The target is the Ricin B lectin domain-containing protein from Agaricus bisporus.

Target sequence: MIITHTAMAQSQWLTNGTFLIASRTNGNQVLAVQDGRLTTGVSIVVTNTQSTQNGAAIWSYHFDNMLINKRSGLALSVRRINATSGVSPGTKVVQEHINTNPTGMVQEWNYFAATGQIHPSFAGDSCITAGSQLNRGVATIERCVAGRVEQSWTVVALPS

Starting minibinder sequence: MSDADDAYLFEYELYDPDSGTYQTGAAYLPLEGSEEESEEWLRNLLEDYARSVGYEFVSVERR

The predicted pose of the binder on its target:
């Protein structure tokens, strides 16, 4: 059977509606566009829920496994090293226009609620990792480490 | 959403005083800490969120 499979389920994003992506690091922080900025290349950070007033911490699903910021309309993204190998550890998570050219940008993500990990769809050993306050909360891609709280995210579905 | 047997499922309710309606939502939380700790963390997050959007927190319960 299954299993697993199902489990498989692989992507567990809500395909309708909006949601917060929350981390327990430093208390109650959420993924948001830094300072609510609207331009491409801006870092994605963990910050307090105050950012949700202007939509900077609110995300929605966009086919195929992309996450779009409600305030900016831009996609959660990381630059690739190349089309097949994935992403260098330490690379910042940013917002960018949806890119149909797969060689430049990682914009498709899988979420696993049991671990809270968020992986590029093609690379299961890389995880979105909450940044420390020393680095202004900038989120990065890092190697996945089981149990690491900075890689454990909770998706909170918001009322429609 | 695919079932994640090892996660807490919570449902919550907020109140929007401008529209007079109750707003409901849900969250799956990784099993980190006890259910009680997870509920308290989620409650605090939702209270902060509700305040930021002008809503009032009503309840959160495990399902």
């Amino acid at each position: 059977m299954i299993i697993t499979h199902t489990a498989m389920a692989q992507s567990q994003w809500l395909t309708n509606g909006t949601f917060l992506i929350a981390s327990r690091t430093n208390g109650n922080q959420v993924l948001a566009v830094q300072d609510g900025r609207l331009t491409t290349g801006v870092s994605i950070v963990v910050t307090n829920t105050q950012s949700t007033q202007n939509g900077a911490a609110i995300w929605s699903y966009h086919f195929d496994n992309m996450l779009i910021n409600k305030r900016s309309g831009l996609a959660l993204s990381v630059r690739r090293i190349n089309a097949t190998s994935g992403v260098s550890p330490g690379t910042k998570v940013v917002q960018e226009h949806i890119n149909t050219n797969p060689t430049g940008m990682v914009q498709e993500w899988n979420y696993f609620a049991a671990t809270g990990q968020i992986h590029p769809s093609f690379a299961g050993d890389s995880c979105i990792t909450a940044g420390s306050q020393l680095n202004r909360g900038v989120a990065t891609i890092e190697r996945c480490v089981a149990g690491r709280v900075e890689q454990s995210w909770t998706v909170v579905a918001l009322p429609s | 959403m695919s079932d994640a047997d090892d996660a807490y499922l919570f449902e919550y309710e907020l109140y929007d005083p401008d529209s007079g309606t109750y707003q409901t939502g849900a969250a799956y939380l990784p099993l980190e800490g006890s259910e009680e700790e997870s509920e308290e963390w989620l409650r605090n997050l939702l209270e902060d969120y509700a305040r930021s959007v002008g809503y009032e927190f009503v309840s959160v319960e495990r399902r």

All structures and effects on binding are computed estimates, and none has been tested experimentally.

## Candidate 1

The modeled complex suggests that E32T, versus the starting design, tightens binding to the target. In a binder loop, Glu32 hydrogen-bonds to target Ser152 and, through its backbone, to target Arg24, whereas Thr32 makes no lasting contact with the target. The contacts therefore do not explain the gain. E32T is carried forward, and this candidate becomes the current lead.

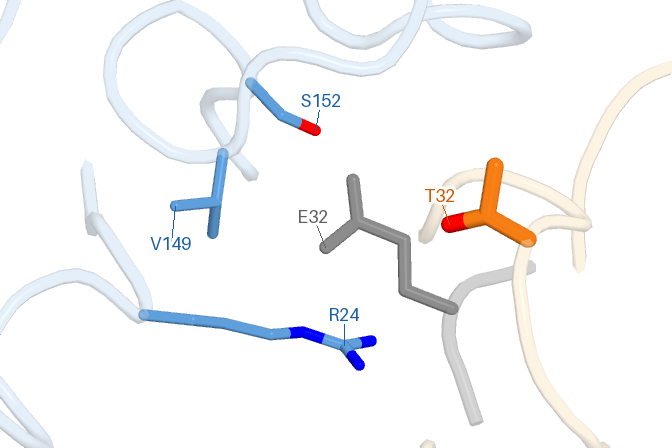
E32T, with the old side chain in gray, the new one in orange, and target Arg24, Val149 and Ser152 in blue. The close-ups each come from a single predicted structure, whose polar contacts are dashed; the text goes by what most predictions agree on, which may be fewer bonds.

## Candidate 2

There is reason to expect that S52A makes binding neither appreciably stronger nor weaker than in the current lead. In the binder helix, Ala52 gives up the serine's hydrogen bonds to target Thr49, rests against target Gln50 and keeps a backbone hydrogen bond to target Gln53. The new packing may offset the missing hydroxyl. The replacement is not kept.

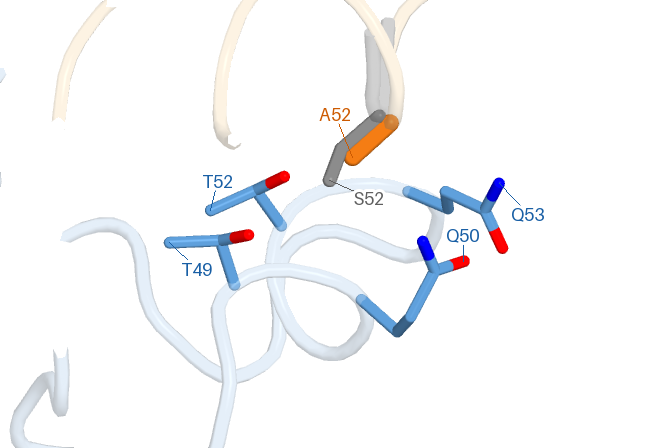
S52A beside target Thr49, Gln50, Thr52 and Gln53.

## Candidate 3

After Y12A, Q23L and N44Q, the predicted affinity is far lower. In the current lead, Tyr12 on the first strand lies against target Val156 and Pro159 and hydrogen-bonds to the backbone of target Ala157. Binder Gln23, on the second strand, also meets Pro159, while helix residue Asn44 grazes target Asn28. The candidate cannot be placed reliably on the target and is dropped. Removal of the aromatic ring is a plausible cause, but is not tested alone.

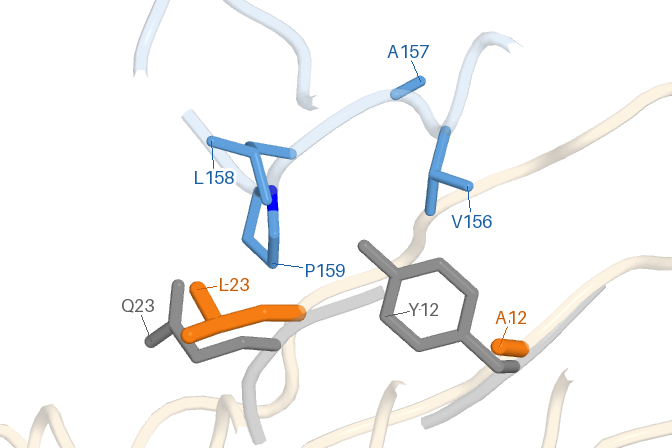
Y12A and Q23L with target Val156, Ala157, Leu158 and Pro159.

## Candidate 4

The modeled complex suggests that Y49F, versus the current lead, loosens binding. Tyr49 in the binder helix contacts target Leu20, Thr52 and Leu158. Phenylalanine retains the leucines but loses Thr52, which suggests that the hydroxyl helps the ring engage the polar edge of this hydrophobic patch. Tyr49 stays.

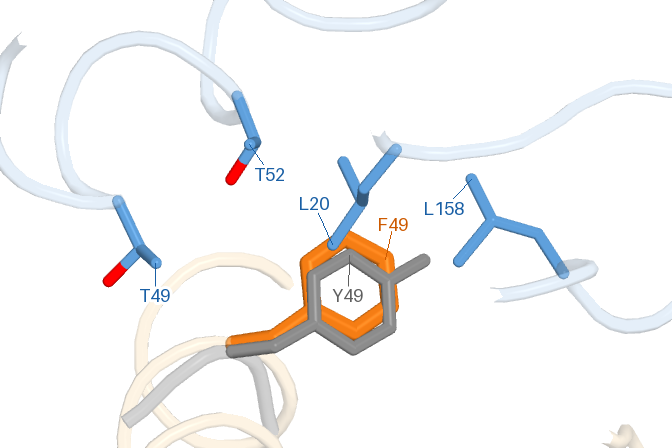
Y49F among target Leu20, Thr49, Thr52 and Leu158.

## Candidate 5

There is reason to expect that D3A with Q23T makes binding weaker. Binder loop position 3 has no persistent target contact in either form, and Thr23 meets target Pro159 as glutamine does. Elsewhere, binder Asp48 loses a hydrogen bond to target Asn28. The effect may thus be indirect and cannot be assigned to either replacement. Neither is kept.

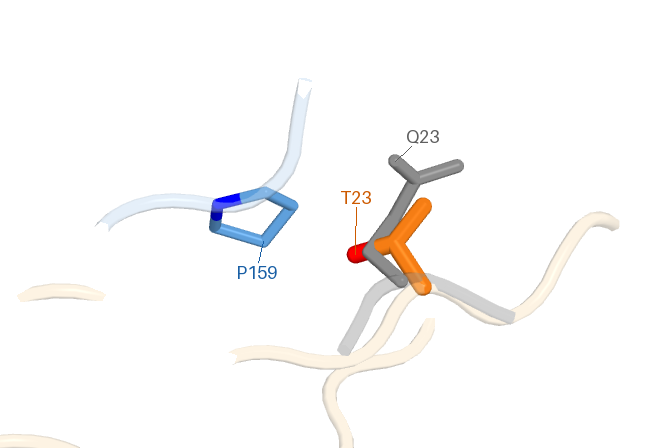
Q23T next to target Pro159.

## Candidate 6

After Y28M and L29I, both on the binder's second strand, the predicted affinity is higher. Tyr28 only skims target Tyr111, Ala113, Thr154 and Val155, whereas Met28 settles against Ala113. Binder position 29 exchanges packing against Thr154 for light contact with target Arg24, Ala113 and Thr154. Flexible methionine may fit the surface better, and β-branched isoleucine may favor the strand, but their contributions are not separated. Both enter the current lead.

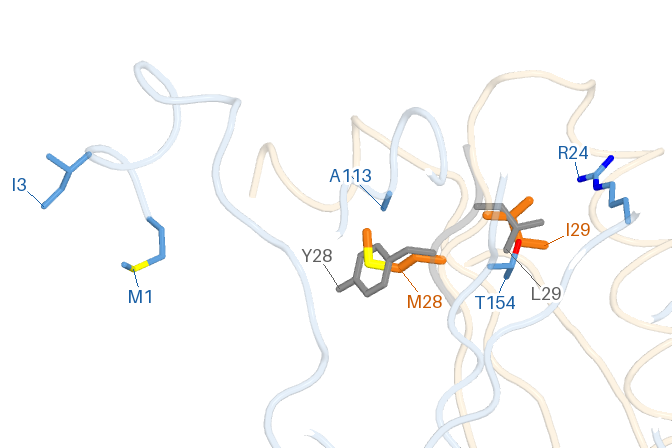
Y28M and L29I with target residues including Arg24, Ala113 and Thr154.

## Candidate 7

The modeled complex suggests that A26S leaves binding essentially unchanged. This binder strand position hydrogen-bonds to target Ala157 backbone to backbone, which serine does as readily as alanine. Binder Pro30, Leu31 and Trp41 lose interactions with target Gly116, Ala114 and Asn28, respectively, at no evident cost. The current lead keeps Ala26.

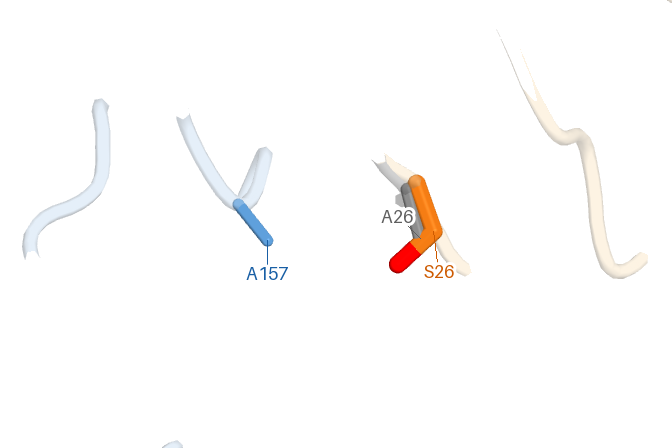
A26S opposite target Ala157.

## Candidate 8

There is reason to expect that A26G with A27L makes binding much weaker. On the binder's second strand, Gly26 loses the backbone hydrogen bond to target Ala157, although Leu27 still contacts target Val156. Binder Tyr12 loses its packing with Val156, and binder Ala7 with target Ala113. Glycine's flexibility, leucine's bulk or both may disturb the pairing of binder and target strands. The candidate is discarded.

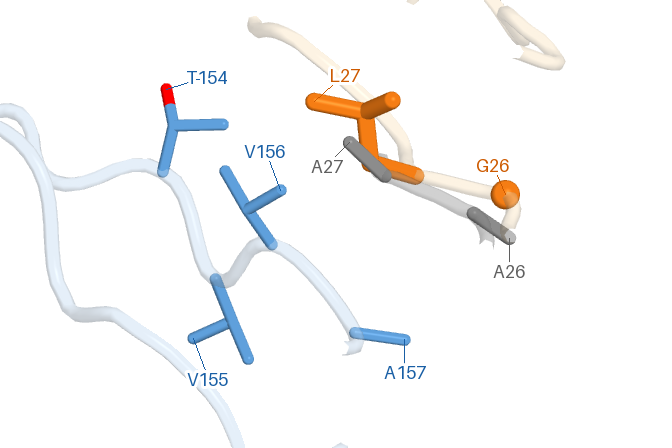
A27L and A26G along target Thr154, Val155, Val156 and Ala157.

## Candidate 9

After G33A, D48S and S52T, the computed affinity is higher. In the binder helix, Asp48 and Ser52 only brush the target in the current lead. Ser48 now rests against target Thr49 and hydrogen-bonds to it, while binder Thr52 lies against target Gln50 and Gln53. Binder loop residue Ala33 adds a faint contact with target Arg24. Small hydroxyl-bearing side chains seem to suit the polar target helix, though no replacement is isolated.

All three join the current lead, even though binder Trp41 loses a hydrogen bond to target Asn28 and binder Tyr49 loses packing with target Leu20.

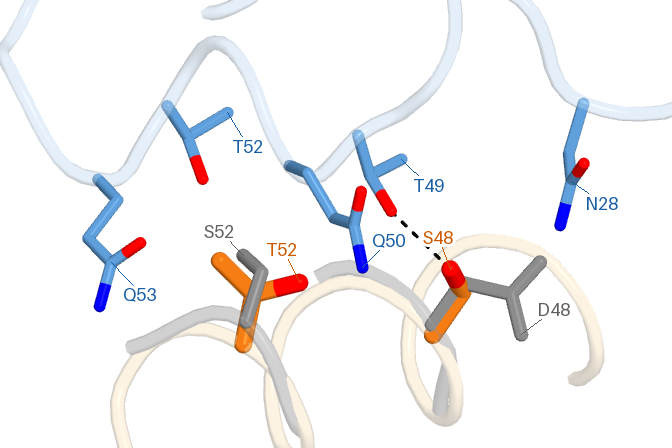
S52T and D48S with target Asn28, Thr49, Gln50, Thr52 and Gln53.

## Candidate 10

The modeled complex suggests that Y12F with V53I, versus the current lead, makes little difference to binding. Binder Phe12 keeps the contacts with target Val156 and Pro159 but cannot hydrogen-bond to target Ala157. Binder helix position 53 grazes target Thr52 in either form, and binder Tyr49 regains target Leu20. The ring at position 12 appears to matter more than its hydroxyl. Neither replacement is kept.

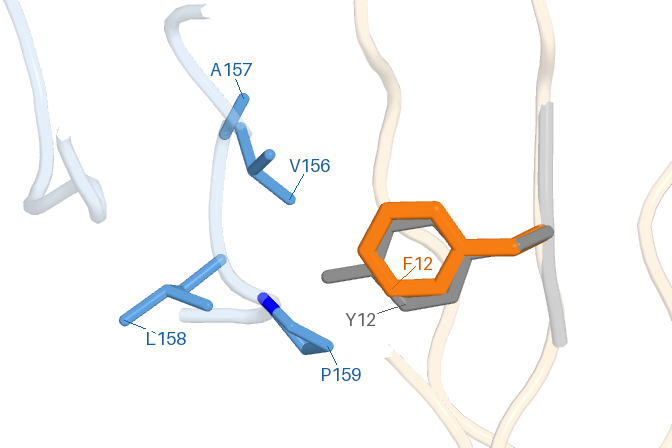
Y12F beside target Val156, Ala157, Leu158 and Pro159.

## Candidate 11

There is reason to expect that P30T, L42Y and Y49H together make binding far weaker. In the current lead, loop residue Pro30 sits against target Thr115 and Gly116. In the binder helix, Leu42 lightly touches target Val156, and Tyr49 contacts target Thr52 and Leu158. The candidate has no dependable binding geometry and is dropped. A looser loop, crowding at position 42 or a smaller, more polar ring at 49 could each contribute.

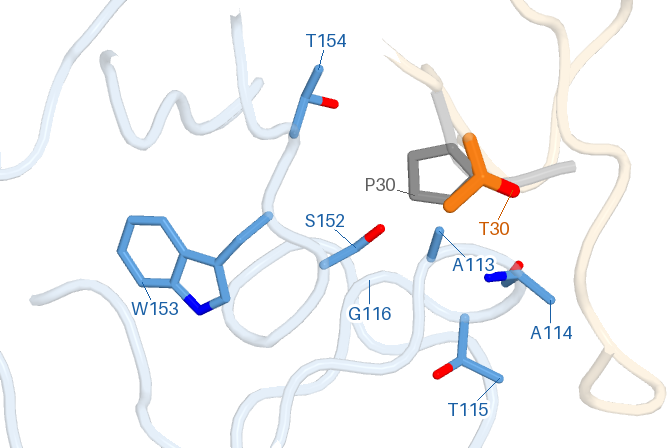
P30T laid onto the earlier design's pose, near target residues including Ala114, Thr115 and Gly116.

## Candidate 12

After Y12F, S19R and Q23E, the predicted affinity is about the same. Binder Phe12 again preserves the ring's packing without the hydrogen bond to target Ala157. Binder loop position 19 has no stable target contact before or after, and Glu23 meets target Pro159 as glutamine does. The new charges seem tolerated, but the current lead is unchanged.

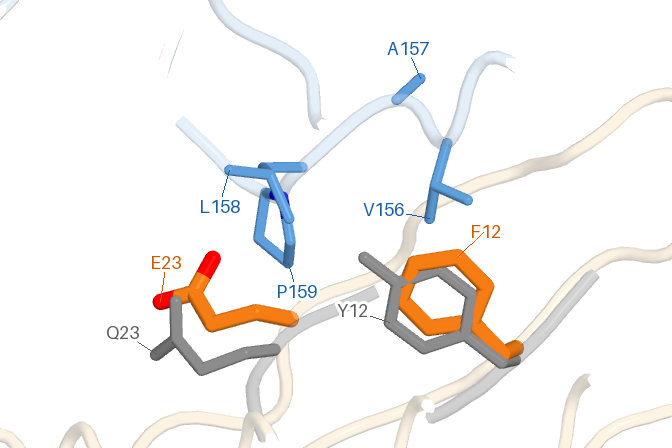
Y12F and Q23E with target Val156, Ala157, Leu158 and Pro159.

## Candidate 13

The modeled complex suggests that A7L, A27V and S48Q together loosen binding greatly. Binder loop residue Leu7 reaches target Ala114 as well as Ala113, while Gln48 stays against target Thr49 but loses the serine's hydrogen bond. Binder Val27 still contacts target Val156, but binder Tyr12 no longer packs there. The same loss accompanies Leu27 in candidate 8, so bulk at position 27 may displace the ring, although neither case isolates it. Nothing is carried forward.

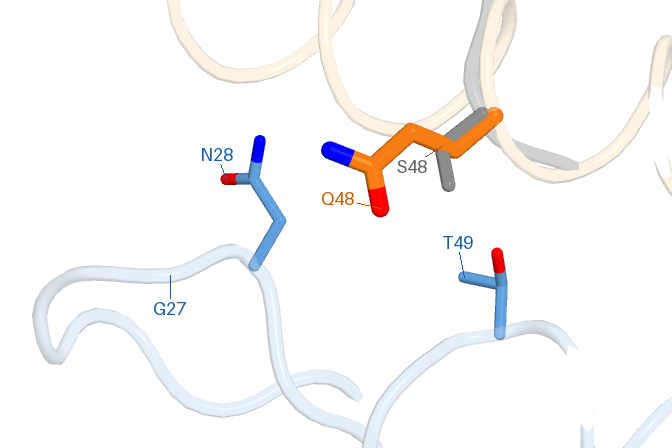
S48Q near target Gly27, Asn28 and Thr49.

## Candidate 14

There is reason to expect that M28N with W41Y makes binding weaker. Trp41 in the binder helix covers target Ala22, Arg24 and Thr154 and hydrogen-bonds to the backbone of target Gly27. Tyr41 gains target Asn28 but loses Ala22 and that bond, perhaps because it cannot match the indole's breadth and donor position. At binder position 28, asparagine trades packing against target Ala113 for glancing contacts. Binder Ile29 gains packing with Thr154, while binder Leu45 loses target Asn28. Neither replacement is kept.

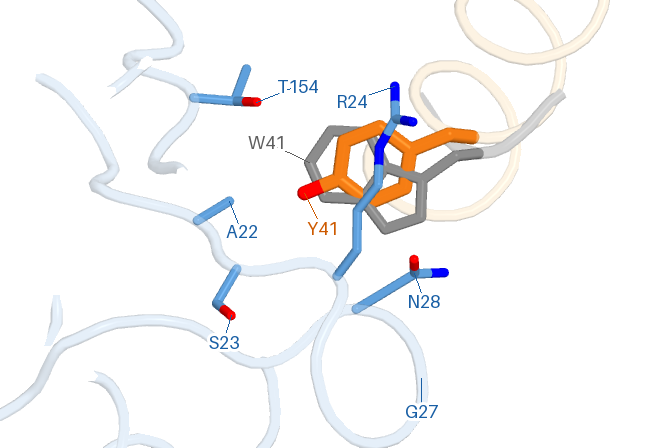
W41Y with target Ala22, Ser23, Arg24, Gly27, Asn28 and Thr154.

## Candidate 15

After S2E, L9Y and M28N, the computed affinity is about the same. Binder positions 2, in a loop, and 9, on the first strand, make no lasting target contact in either form. Binder Asn28 again only skims target Tyr111, Ala113, Thr154 and Val155. Unless the other replacements compensate, methionine's packing is dispensable, which points to W41Y as the likelier cause of the loss in candidate 14. The current lead stands.

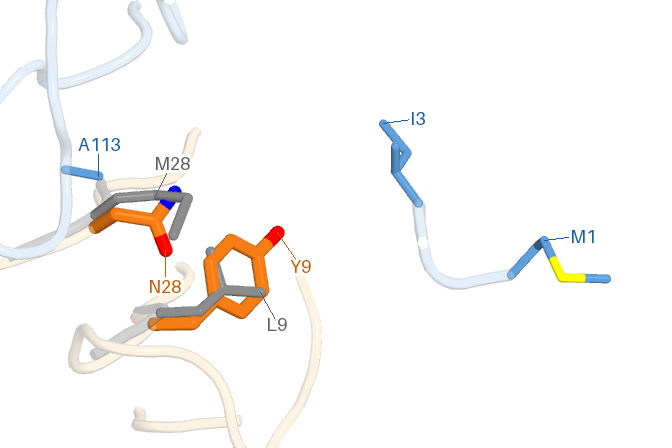
M28N and L9Y with target Met1, Ile3 and Ala113.

## Candidate 16

The modeled complex suggests that D6I does not noticeably change binding. Asp6, in a binder loop, grazes target Ala114, and isoleucine adds only marginal contacts with target Gln12 and Ala113. The hydrophobic side chain probably buries too little surface to help, and it is not kept.

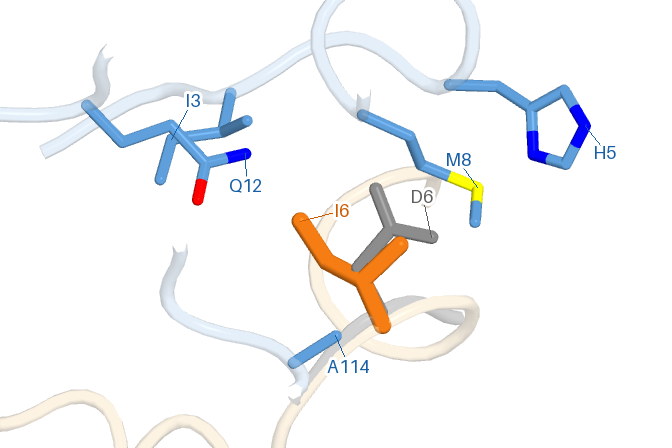
D6I near target Ile3, His5, Met8, Gln12 and Ala114.

## Candidate 17

There is reason to expect that P30Q, L31A and L45V together make binding much weaker. In the binder loop, position 30 shifts from target Thr115 and Gly116 to Ala114 and Thr115, and position 31 loses its slight contact with Ala114. In the binder helix, the shorter Val45 gives up target Asn28 and only brushes target Leu20, Ala22 and Gly27. Binder Ser38 also loses its hydrogen bond to target Arg24, and binder Thr52 its packing with target Gln50. Such scattered losses suggest that the binder sits differently, with no single replacement clearly responsible. The candidate is discarded.

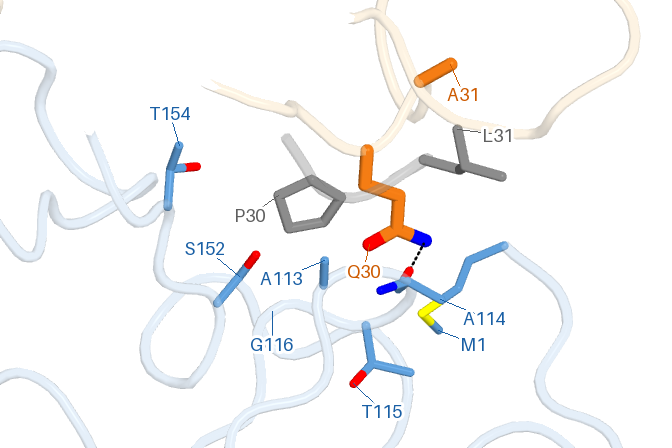
P30Q and L31A with target residues including Ala114, Thr115 and Gly116.

## Candidate 18

After Y49D, the predicted affinity is far lower. Binder Tyr49 lies against target Thr52 and Leu158, whereas the aspartate variant yields no reliable placement. A short, charged side chain presumably cannot cover this partly hydrophobic surface and is costly to bury. Together with Y49F, this suggests that both ring and hydroxyl contribute. Tyr49 is retained.

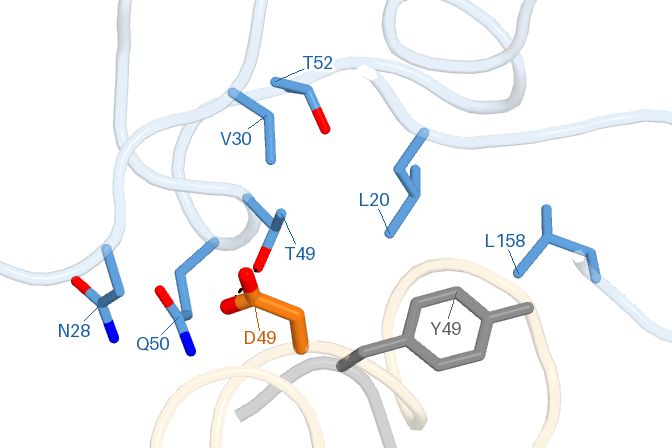
Y49D with target residues including Leu20, Val30, Thr52 and Leu158.

## Candidate 19

The modeled complex suggests that Y12F alone, versus the current lead, leaves binding about the same. Binder Phe12 remains against target Val156 and Pro159 and lacks the hydrogen bond to the backbone of target Ala157. In agreement with candidates 10 and 12, that bond appears to add little, perhaps because water can satisfy the same groups. The replacement is not kept.

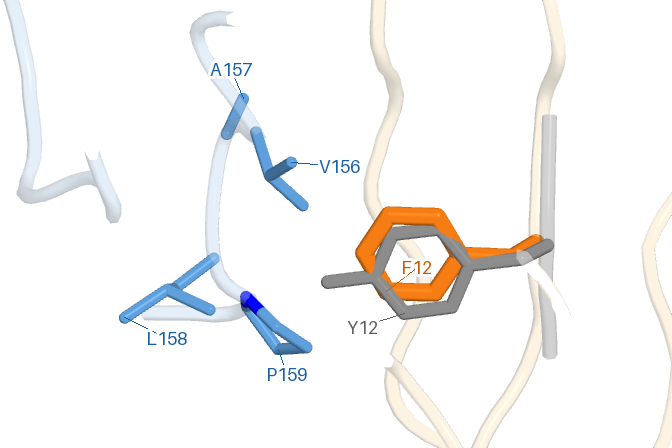
Y12F with target Val156, Ala157, Leu158 and Pro159.

## Final design and interface preferences

The best design overall is candidate 9, which carries Y28M, L29I, E32T, G33A, D48S and S52T. It is predicted to bind far better than the starting design, and its interface is modeled with confidence.

Final sequence: MSDADDAYLFEYELYDPDSGTYQTGAAMIPLTASEEESEEWLRNLLESYARTVGYEFVSVERR

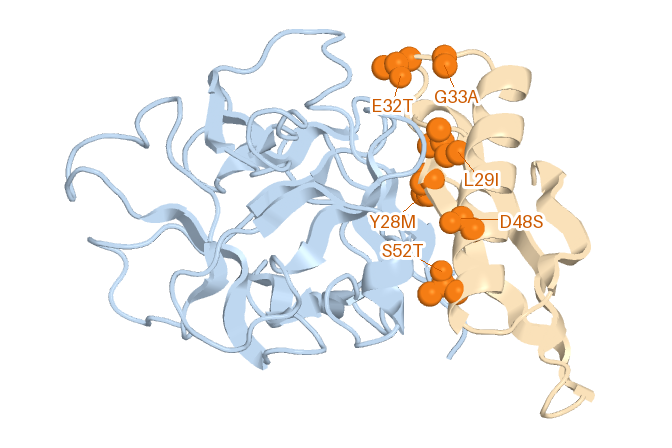
The final complex, with the target in pale blue, the binder in pale orange and side chains that differ from the start as orange spheres.

The predictions favor a binder strand whose backbone pairs with target Ala157 at position 26, where alanine or serine serves, followed by a small alanine against target Val156. Binder position 12 suits an aromatic ring, either tyrosine or phenylalanine, over target Val156 and Pro159. Binder Met28 and Ile29 are favored as a pair, although methionine appears replaceable, and binder Pro30 covers target Thr115 and Gly116. Threonine is preferred to glutamate at binder position 32, for reasons the contacts do not reveal.

On the binder helix, the predictions favor Trp41 across target Ala22, Arg24, Gly27 and Thr154, and Tyr49 against target Thr52 and Leu158. Binder Ser38 and Leu45 add contacts with target Arg24 and Asn28. Serine at binder position 48 and threonine at 52, introduced together with Ala33, suit target Thr49, Gln50 and Gln53.

The clearest replacements to avoid are phenylalanine and especially aspartate at binder position 49. On the evidence of combined replacements only, the predictions also disfavor removing the ring at 12, glycine at 26, larger residues at 27, replacing Pro30, and smaller side chains at 41 or 45.